Scientist: The target is a helix-turn-helix transcriptional regulator from Auritidibacter, possibly just one domain of it.

Target sequence: MNINTERAIAKKIQQLRLTRGWTYQALADRMKEAGHHIDPSGIHKTEKAGRRITVNELIGYTRAFDIRVTQLLGEPETPQEIAKHQNHKNLERLRHIAETAQHLYTQALQDTIGEQP

Starting nanobody, numbered sequentially along the chain: QVQLVESGGGLVQAGASLRLSCAASGSLSSDDINRMGWYRQAPGKQRELVAAIGGYLGTTNYADSVKGRFTISRDRAKNMVYLQMNSLKPEDTAVYYCNFIYDYGGNVVDSWGQGTQVTVSS

Structure prediction before any mutation:
């Protein structure tokens, strides 16, 4: 599941603001232009102090940044993406098994050589 | 992260036009792009925003000094951004940098191109 927590959304809002070089006031102004009032202190608290994000504010952020709501909320994984992730985990597991088998073989060989007078 | 490649710079006379292009290398979905833009830096000056275009609705933003002369556009299918520069003036002389802001690994990051020189002679 690729849906973001509210904390993760707040971090993304900060990243979006900072990469644009925007102050809290500049973001608040753009939110207001989009019809969603929030004070600069509210944005600061959202980023830093765990202030909750209302649905209306979330929409305002997407309009202010000109991004899709899924870029803040995340998207559910598709069946193809789920299968791809499972294949990667399977390969990781198989690599671990192969590495363990190689180690055990090397250890057994060393033990056999060391036992020979 | 992706690497950005600018092209289209050069030496031109005042009044001429140039078109800058920027392409992202690597695997980047257009849905992951938050914003694309062009910045410039003249010798002895700070880097300044020239134009930007938003990732979703394509809202554009221009520096006052280029409004009416420069147009930013994008190709969503190719993850390319363009800057059409018309009626060039000597004061437009600068290194122009492409900037992409995008989602990567659960974070918002940006990448910058190496820059392309635009020189406008009298």
């Amino acid at each position: 599941m690729n849906i973001n927590t509210e904390r993760a959304i707040a971090k993304k809002i900060q990243q979006l603001r900072l990469t644009r070089g925007w102050t809290y006031q500049a973001l608040a102004d753009r939110m207001k232009e989009a019809g969603h009032h929030i004070d600069p202190s509210g944005i600061h608290k959202t980023e830093k102090a765990g202030r909750r994000i209302t649905v209306n504010e979330l929409i305002g952020y997407t309009r202010a940044f000109d991004i899709r709501v899924t870029q803040l909320l995340g998207e559910p994984e598709t069946p193809q993406e789920i299968a791809k992730h499972q294949n990667h985990k399977n390969l990781e597991r198989l690599r671990h098994i192969a590495e363990t088998a190689q180690h055990l073989y090397t250890q057994a060989l060393q033990d056999t050589i060391g036992e020979q007078p | 992260q992706v690497q950005l490649v600018e092209s289209g710079g050069g030496l031109v006379q005042a009044g001429a036009s140039l078109r800058l292009s920027c392409a992202a290398s690597g695997s980047l979905s257009s849905d992951d792009i938050n914003r694309m833009g062009w910045y410039r830096q003249a010798p002895g000056k700070q880097r300044e925003l020239v134009a930007a275009i938003g990732g979703y609705l394509g809202t554009t933003n221009y520096a006052d000094s280029v409004k009416g002369r420069f147009t930013i556009s994008r190709d969503r299918a190719k993850n390319m951004v363009y800057l059409q520069m018309n009626s060039l003036k000597p004061e437009d002389t600068a290194v122009y940098y492409c900037n992409f802001i995008y989602d990567y690994g659960g974070n918002v990051v940006d990448s910058w191109g190496q820059g392309t020189q635009v020189t406008v002679s009298s």

Colleague: All structures and binding outcomes here are computed predictions, with no laboratory measurement behind them.

Scientist: The first round is G105Y, in the nanobody's CDR3. Gly105 has no lasting contact with the target. What does tyrosine do?

Colleague: It is predicted to improve binding, and the variant becomes the working design. Tyr105 forms a backbone-to-backbone hydrogen bond with target Glu77 and packs against Glu77, Ile82, His85 and Gln86. Its CDR3 neighbours gain contacts too. Covering this unused surface probably outweighs losing the salt bridge from binder Asp103 to target Lys12.

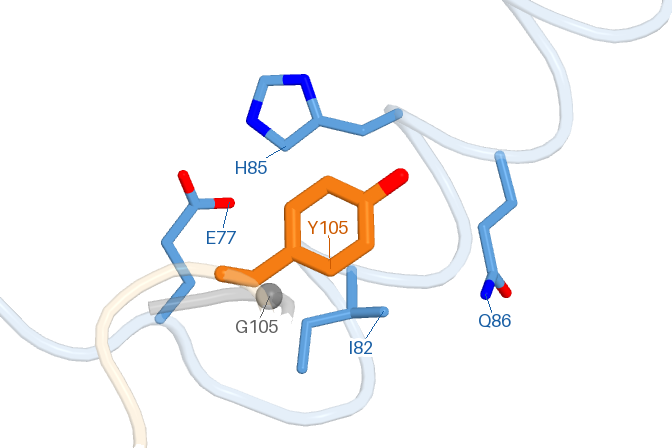
G105Y beside target Glu77, Ile82, His85 and Gln86, with the old residue gray and overlaid on the new pose, the new one orange and the target blue. In every panel, a dashed line is a polar contact in that particular model; some don't hold up in repeat predictions, and the text doesn't count them.

Scientist: Next is I101V, also in CDR3. Ile101 rests against Thr19 on a target helix.

Colleague: Computed binding hardly moves, so isoleucine stays. Valine still reaches Thr19, which suggests the extra carbon matters little.

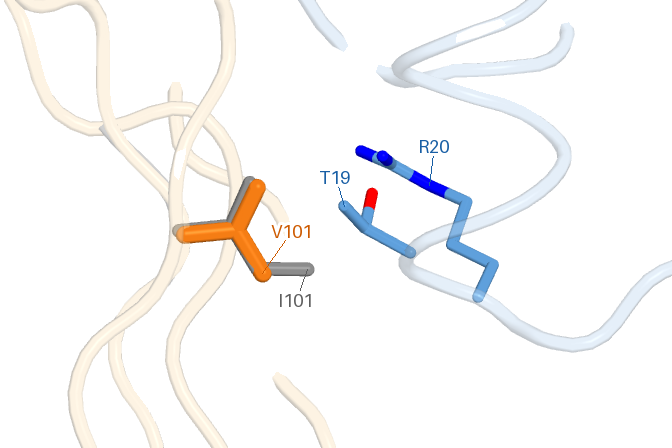
I101V with target Thr19 and Arg20.

Scientist: What about Y56R+Y105F? In CDR2, Tyr56 lies along the target loop of Asp66, Ile67 and Arg68, bonding backbone to backbone with Asp66. Tyr105 covers the patch around Ile82.

Colleague: The pair is predicted to impair binding severely and is dropped. No reliable bound arrangement emerges. An arginine near target Arg68 could be repelled, but this round cannot separate the substitutions.

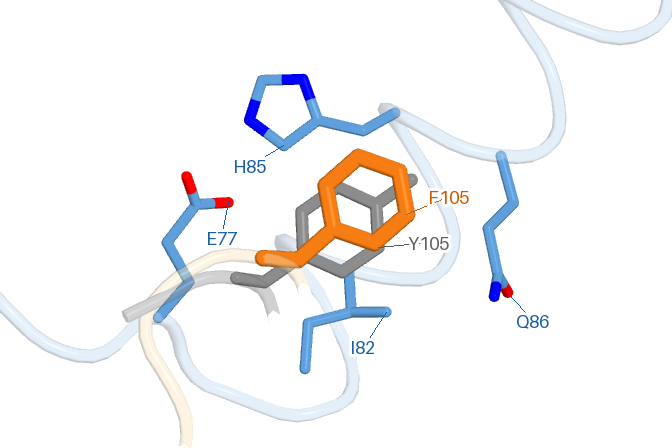
Y105F overlaid on the working design's pose, with target Glu77, Ile82, His85 and Gln86.

Scientist: Then N34L+R35G, in CDR1. Asn34 touches target Leu16 and Ile67 and hydrogen-bonds to Gln71. Arg35 sits against target Arg20.

Colleague: Computed binding goes up, and both join the working design. Leu34 packs against Leu16, Ile67 and Gln71, with its backbone bonded to Arg20, while Gly35 only grazes Arg20. Leucine suits those hydrophobic neighbours, and removing the arginine should relieve charge repulsion. Either or both could account for the gain.

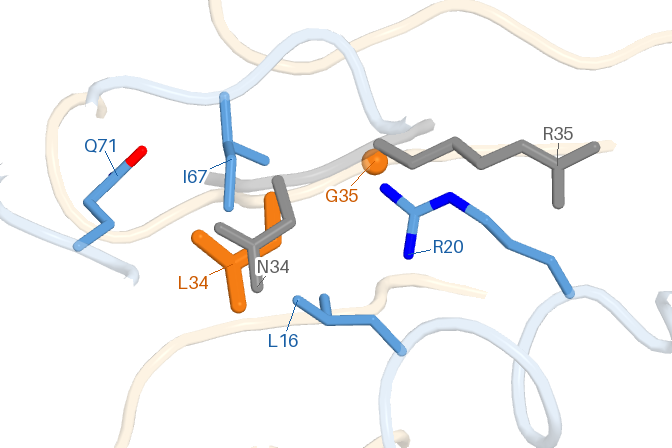
N34L+R35G among target Leu16, Arg20, Ile67 and Gln71.

Scientist: How does L57R+T59P+N107Y fare? Leu57 and Thr59 hydrogen-bond to target Asp66, while Asn107 touches target Pro76 and bonds to the Glu77 backbone.

Colleague: That variant is expected to be a stronger binder, and all three carry forward. Arg57 keeps the backbone bond, Pro59 only packs on Asp66, and Tyr107 keeps the asparagine's contacts. Proline may stiffen CDR2, and an aromatic ring may cover Pro76 better, but no single substitution can be credited.

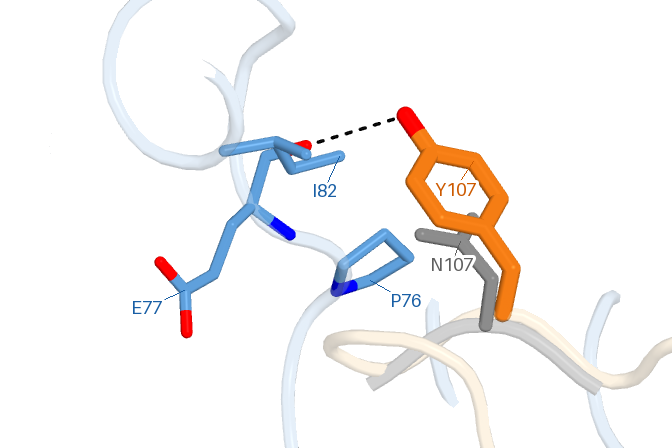
N107Y with target Pro76, Glu77 and Ile82.

Scientist: And G55R? The Gly55 backbone hydrogen-bonds to target Asp66.

Colleague: It is predicted to bind far more weakly, so glycine stays. The complex has no dependable pose. Perhaps this stretch of CDR2 lacks room for a side chain, or needs a backbone shape that glycine adopts easily.

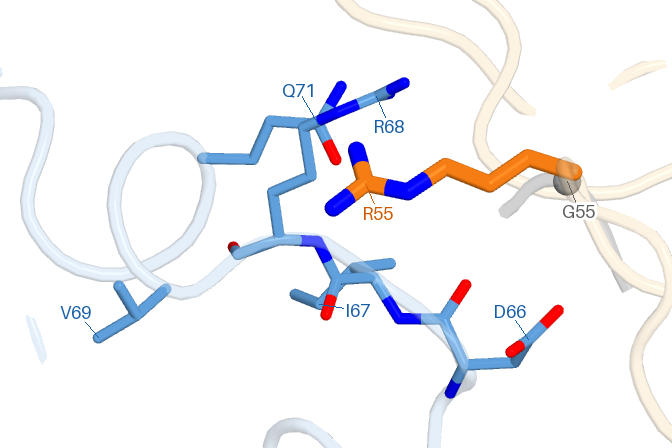
G55R overlaid on the working design's pose, with target Asp66, Ile67, Arg68, Val69 and Gln71.

Scientist: Now Y105F+V108T. Tyr105 lies on target Glu77, Ile82 and His85, and Val108 on target Lys12, Gln15 and Leu16.

Colleague: Computed binding goes down, and neither is kept. Phe105 preserves the tyrosine's contacts. Thr108 still touches Leu16, but trades packing on Lys12 and Gln15 for a hydrogen bond to Lys12. The lost nonpolar contact may be the cost, though the missing tyrosine hydroxyl could matter too. Since Phe105 docks here, Y56R looks the likelier cause of the earlier lost pose.

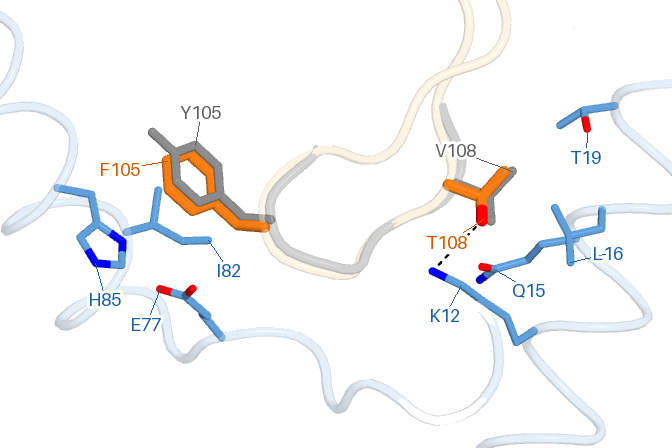
Y105F+V108T with target Lys12, Gln15, Leu16, Thr19, Glu77, Ile82 and His85.

Scientist: What happens with G54H+G106Y+Y107K? Gly54 just brushes target Asp66, the Gly106 backbone bonds to target Lys12, and Tyr107 holds Pro76 and Glu77.

Colleague: The set is predicted to be very harmful and is discarded. The nanobody shifts, with His54 meeting target Arg20, Tyr106 lying on target Gly74, Glu75 and Glu77, and Lys107 finding no stable partner. Binder Asp31 loses its salt bridge to target Arg68, and Gly55 its bond to Asp66. Bulk in place of the glycines may force that move.

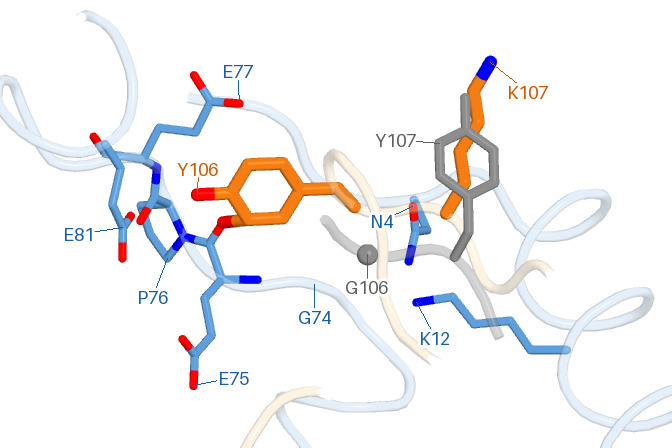
G106Y+Y107K with target Lys12, Gly74, Glu75, Pro76 and Glu77.

Scientist: Take L34F. Leu34 sits against target Leu16, Ile67 and Gln71.

Colleague: It is predicted to be harmless but no improvement, so leucine remains. Phenylalanine makes the same contacts, suggesting the site accepts hydrophobic side chains of different sizes.

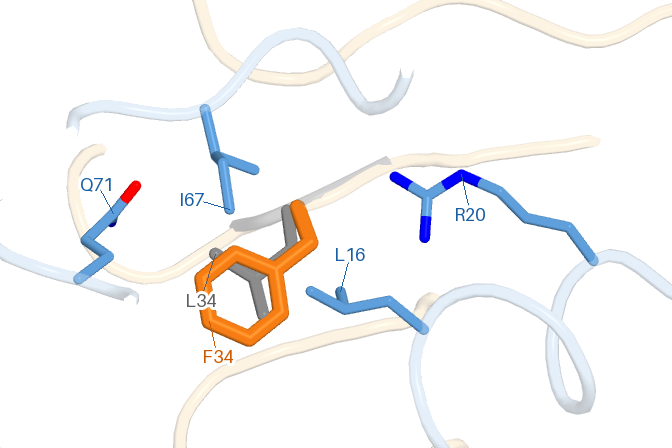
L34F among target Leu16, Arg20, Ile67 and Gln71.

Scientist: And G55V+I101Y+Y107D? Gly55 bonds to target Asp66, Ile101 touches target Thr19 and Arg20, and Tyr107 lies on target Pro76.

Colleague: Computed binding falls steeply, and the working design stands. The pose moves. Val55 reaches Ile67, Tyr101 bonds to the Thr19 backbone, and Asp107 leaves Pro76 for a salt bridge with target Lys11. Meanwhile Leu34 loses Ile67 and Tyr105 its backbone bond to Glu77. The new contacts apparently cannot make up for the old, though the blame cannot be assigned.

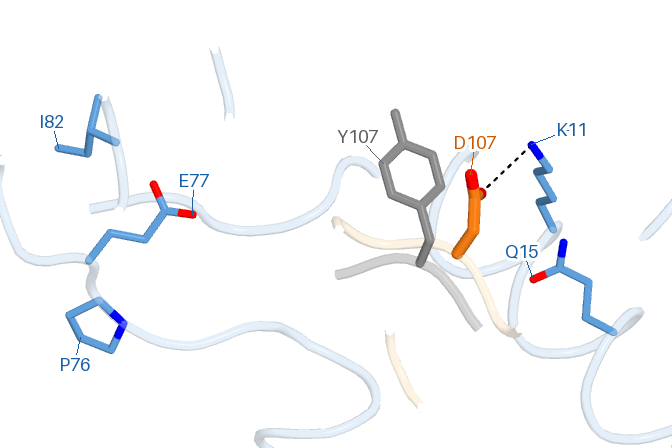
Y107D with target Lys11, Gln15, Pro76, Glu77 and Ile82.

Scientist: What about G54T alone? Gly54 has only that glancing contact with target Asp66.

Colleague: Even so, the variant is expected to be a much weaker binder and is set aside. Thr54 skims target Arg20, Phe65 and Asp66, and Gly55 loses its bond to Asp66, as it does in the variant with His54. Glycine here probably lets the loop take the shape its neighbours need.

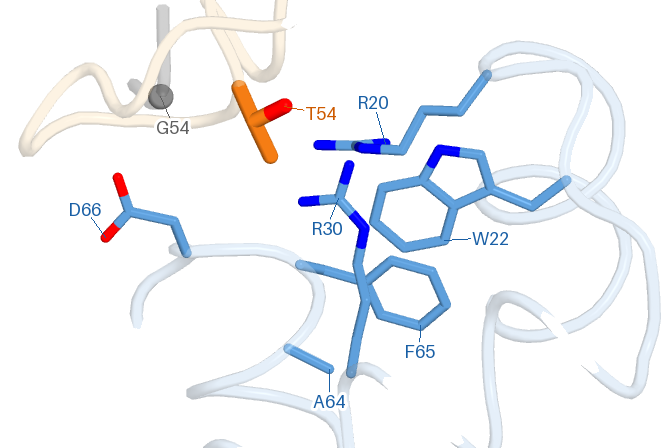
G54T near target Arg20, Phe65 and Asp66.

Scientist: Next, Y105T. Tyr105 spans target Glu77, Ile82 and His85.

Colleague: That is predicted to impair binding, so tyrosine stays. Thr105 touches only Glu77, without the backbone bond. Binder Tyr104 also loses its hydrogen bond to target Gln86, and Tyr107 its bond to Glu77. The large ring seems both to reach the helix and to steady CDR3.

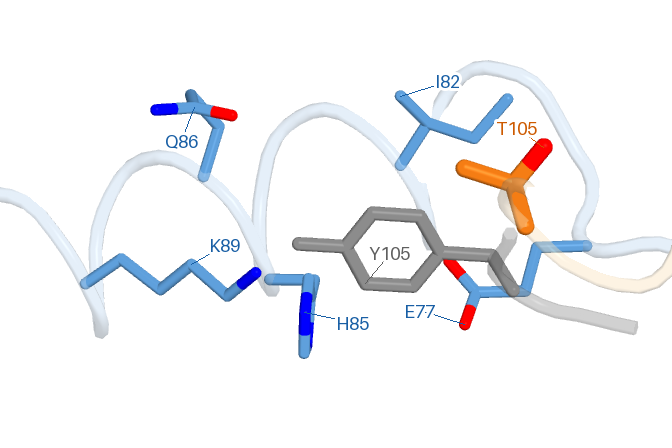
Y105T with target Glu77, Ile82, His85, Gln86 and Lys89.

Scientist: How about Y56H+Y104W+Y107E? Tyr56 lines the target's Asp66 loop, Tyr104 bonds to Gln86, and Tyr107 engages Pro76 and Glu77.

Colleague: This variant is predicted to bind more weakly and is not kept. His56 retains the tyrosine's contacts, but Trp104 has no persistent ones. Glu107 keeps Pro76 while losing the bond to Glu77, whose negative charge may repel it. The CDR3 losses are a plausible cause, though neither is isolated.

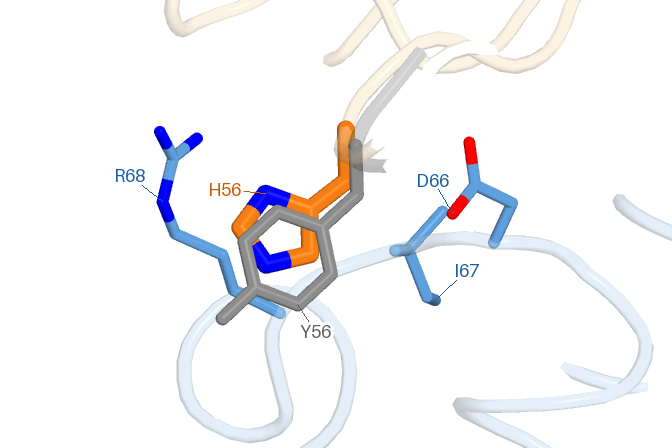
Y56H beside target Asp66, Ile67 and Arg68.

Scientist: Then G58R. Gly58 also bonds to target Asp66 through its backbone.

Colleague: Computed binding drops sharply, so Gly58 remains. Arg58 keeps that bond, and the contacts do not explain the drop. Strain in the loop is one possibility.

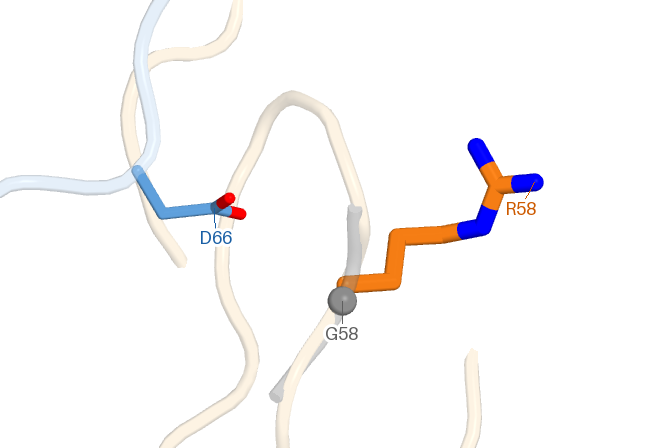
G58R beside target Asp66.

Scientist: What does D110T do? Asp110, in CDR3, rests on target Thr19.

Colleague: Predicted binding is essentially unchanged, and aspartate stays. Thr110 hydrogen-bonds to Thr19, but such a bond may merely replace one to water.

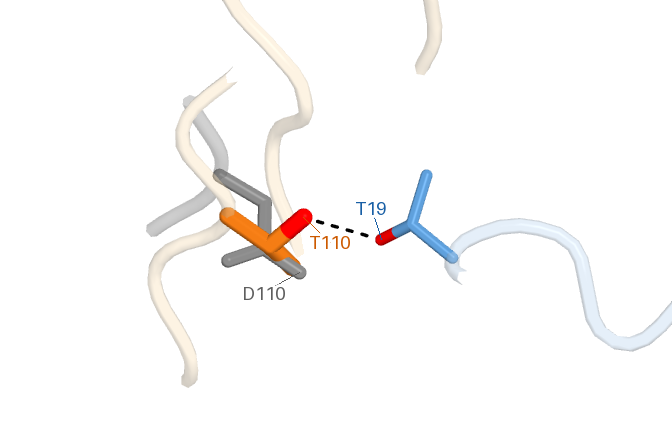
D110T beside target Thr19.

Scientist: And L34D? Leu34 packs on target Leu16, Ile67 and Gln71.

Colleague: It is predicted to impair binding greatly and is rejected. Asp34 still touches Leu16 and Ile67 and hydrogen-bonds to Gln71, while binder Asp31 loses its backbone bond to Gln71. Burying a charge against hydrophobic residues is probably costly, which fits leucine and phenylalanine both being accepted.

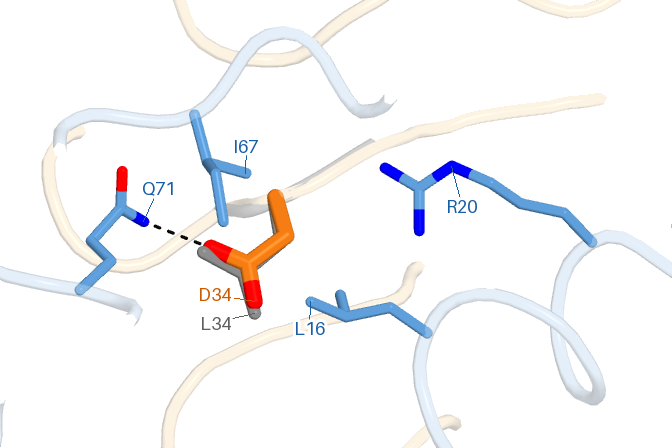
L34D among target Leu16, Arg20, Ile67 and Gln71.

Scientist: Which design comes out best overall?

Colleague: The one carrying N34L+R35G+L57R+T59P+G105Y+N107Y. It is predicted to bind far more tightly than the starting nanobody, with a confidently modelled interface.

Final sequence: QVQLVESGGGLVQAGASLRLSCAASGSLSSDDILGMGWYRQAPGKQRELVAAIGGYRGPTNYADSVKGRFTISRDRAKNMVYLQMNSLKPEDTAVYYCNFIYDYYGYVVDSWGQGTQVTVSS

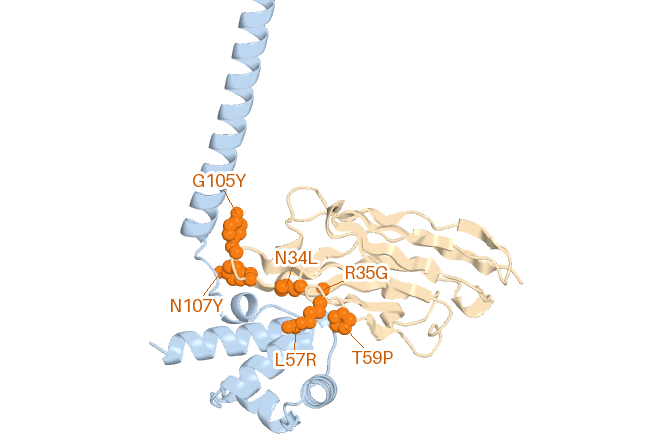
The whole final complex, with the target pale blue, the binder pale orange and side chains that differ from the start as orange spheres.

Scientist: So what does this target want from a binder?

Colleague: The predictions favor a CDR2 that grips target Asp66 through its backbone, with glycines at 54, 55 and 58 and a ring at 56 along Ile67 and Arg68. In CDR1, they favor leucine or phenylalanine at 34 against target Leu16 and Ile67, with Asp31 paired to target Arg68. Removing the positive charge at 35, beside target Arg20, may help.

In CDR3, they favor a large aromatic at 105 across target Glu77, Ile82 and His85. Less certainly, they favor tyrosines at 104 and 107, facing target Gln86 and Pro76, and valine at 108 against Leu16. Positions 101 and 110 tolerate modest changes.

They argue against replacing the CDR2 glycines, putting aspartate at 34 or shrinking 105. Arginine at 56 and charged residues at 107 also look risky, although those appear only in combinations.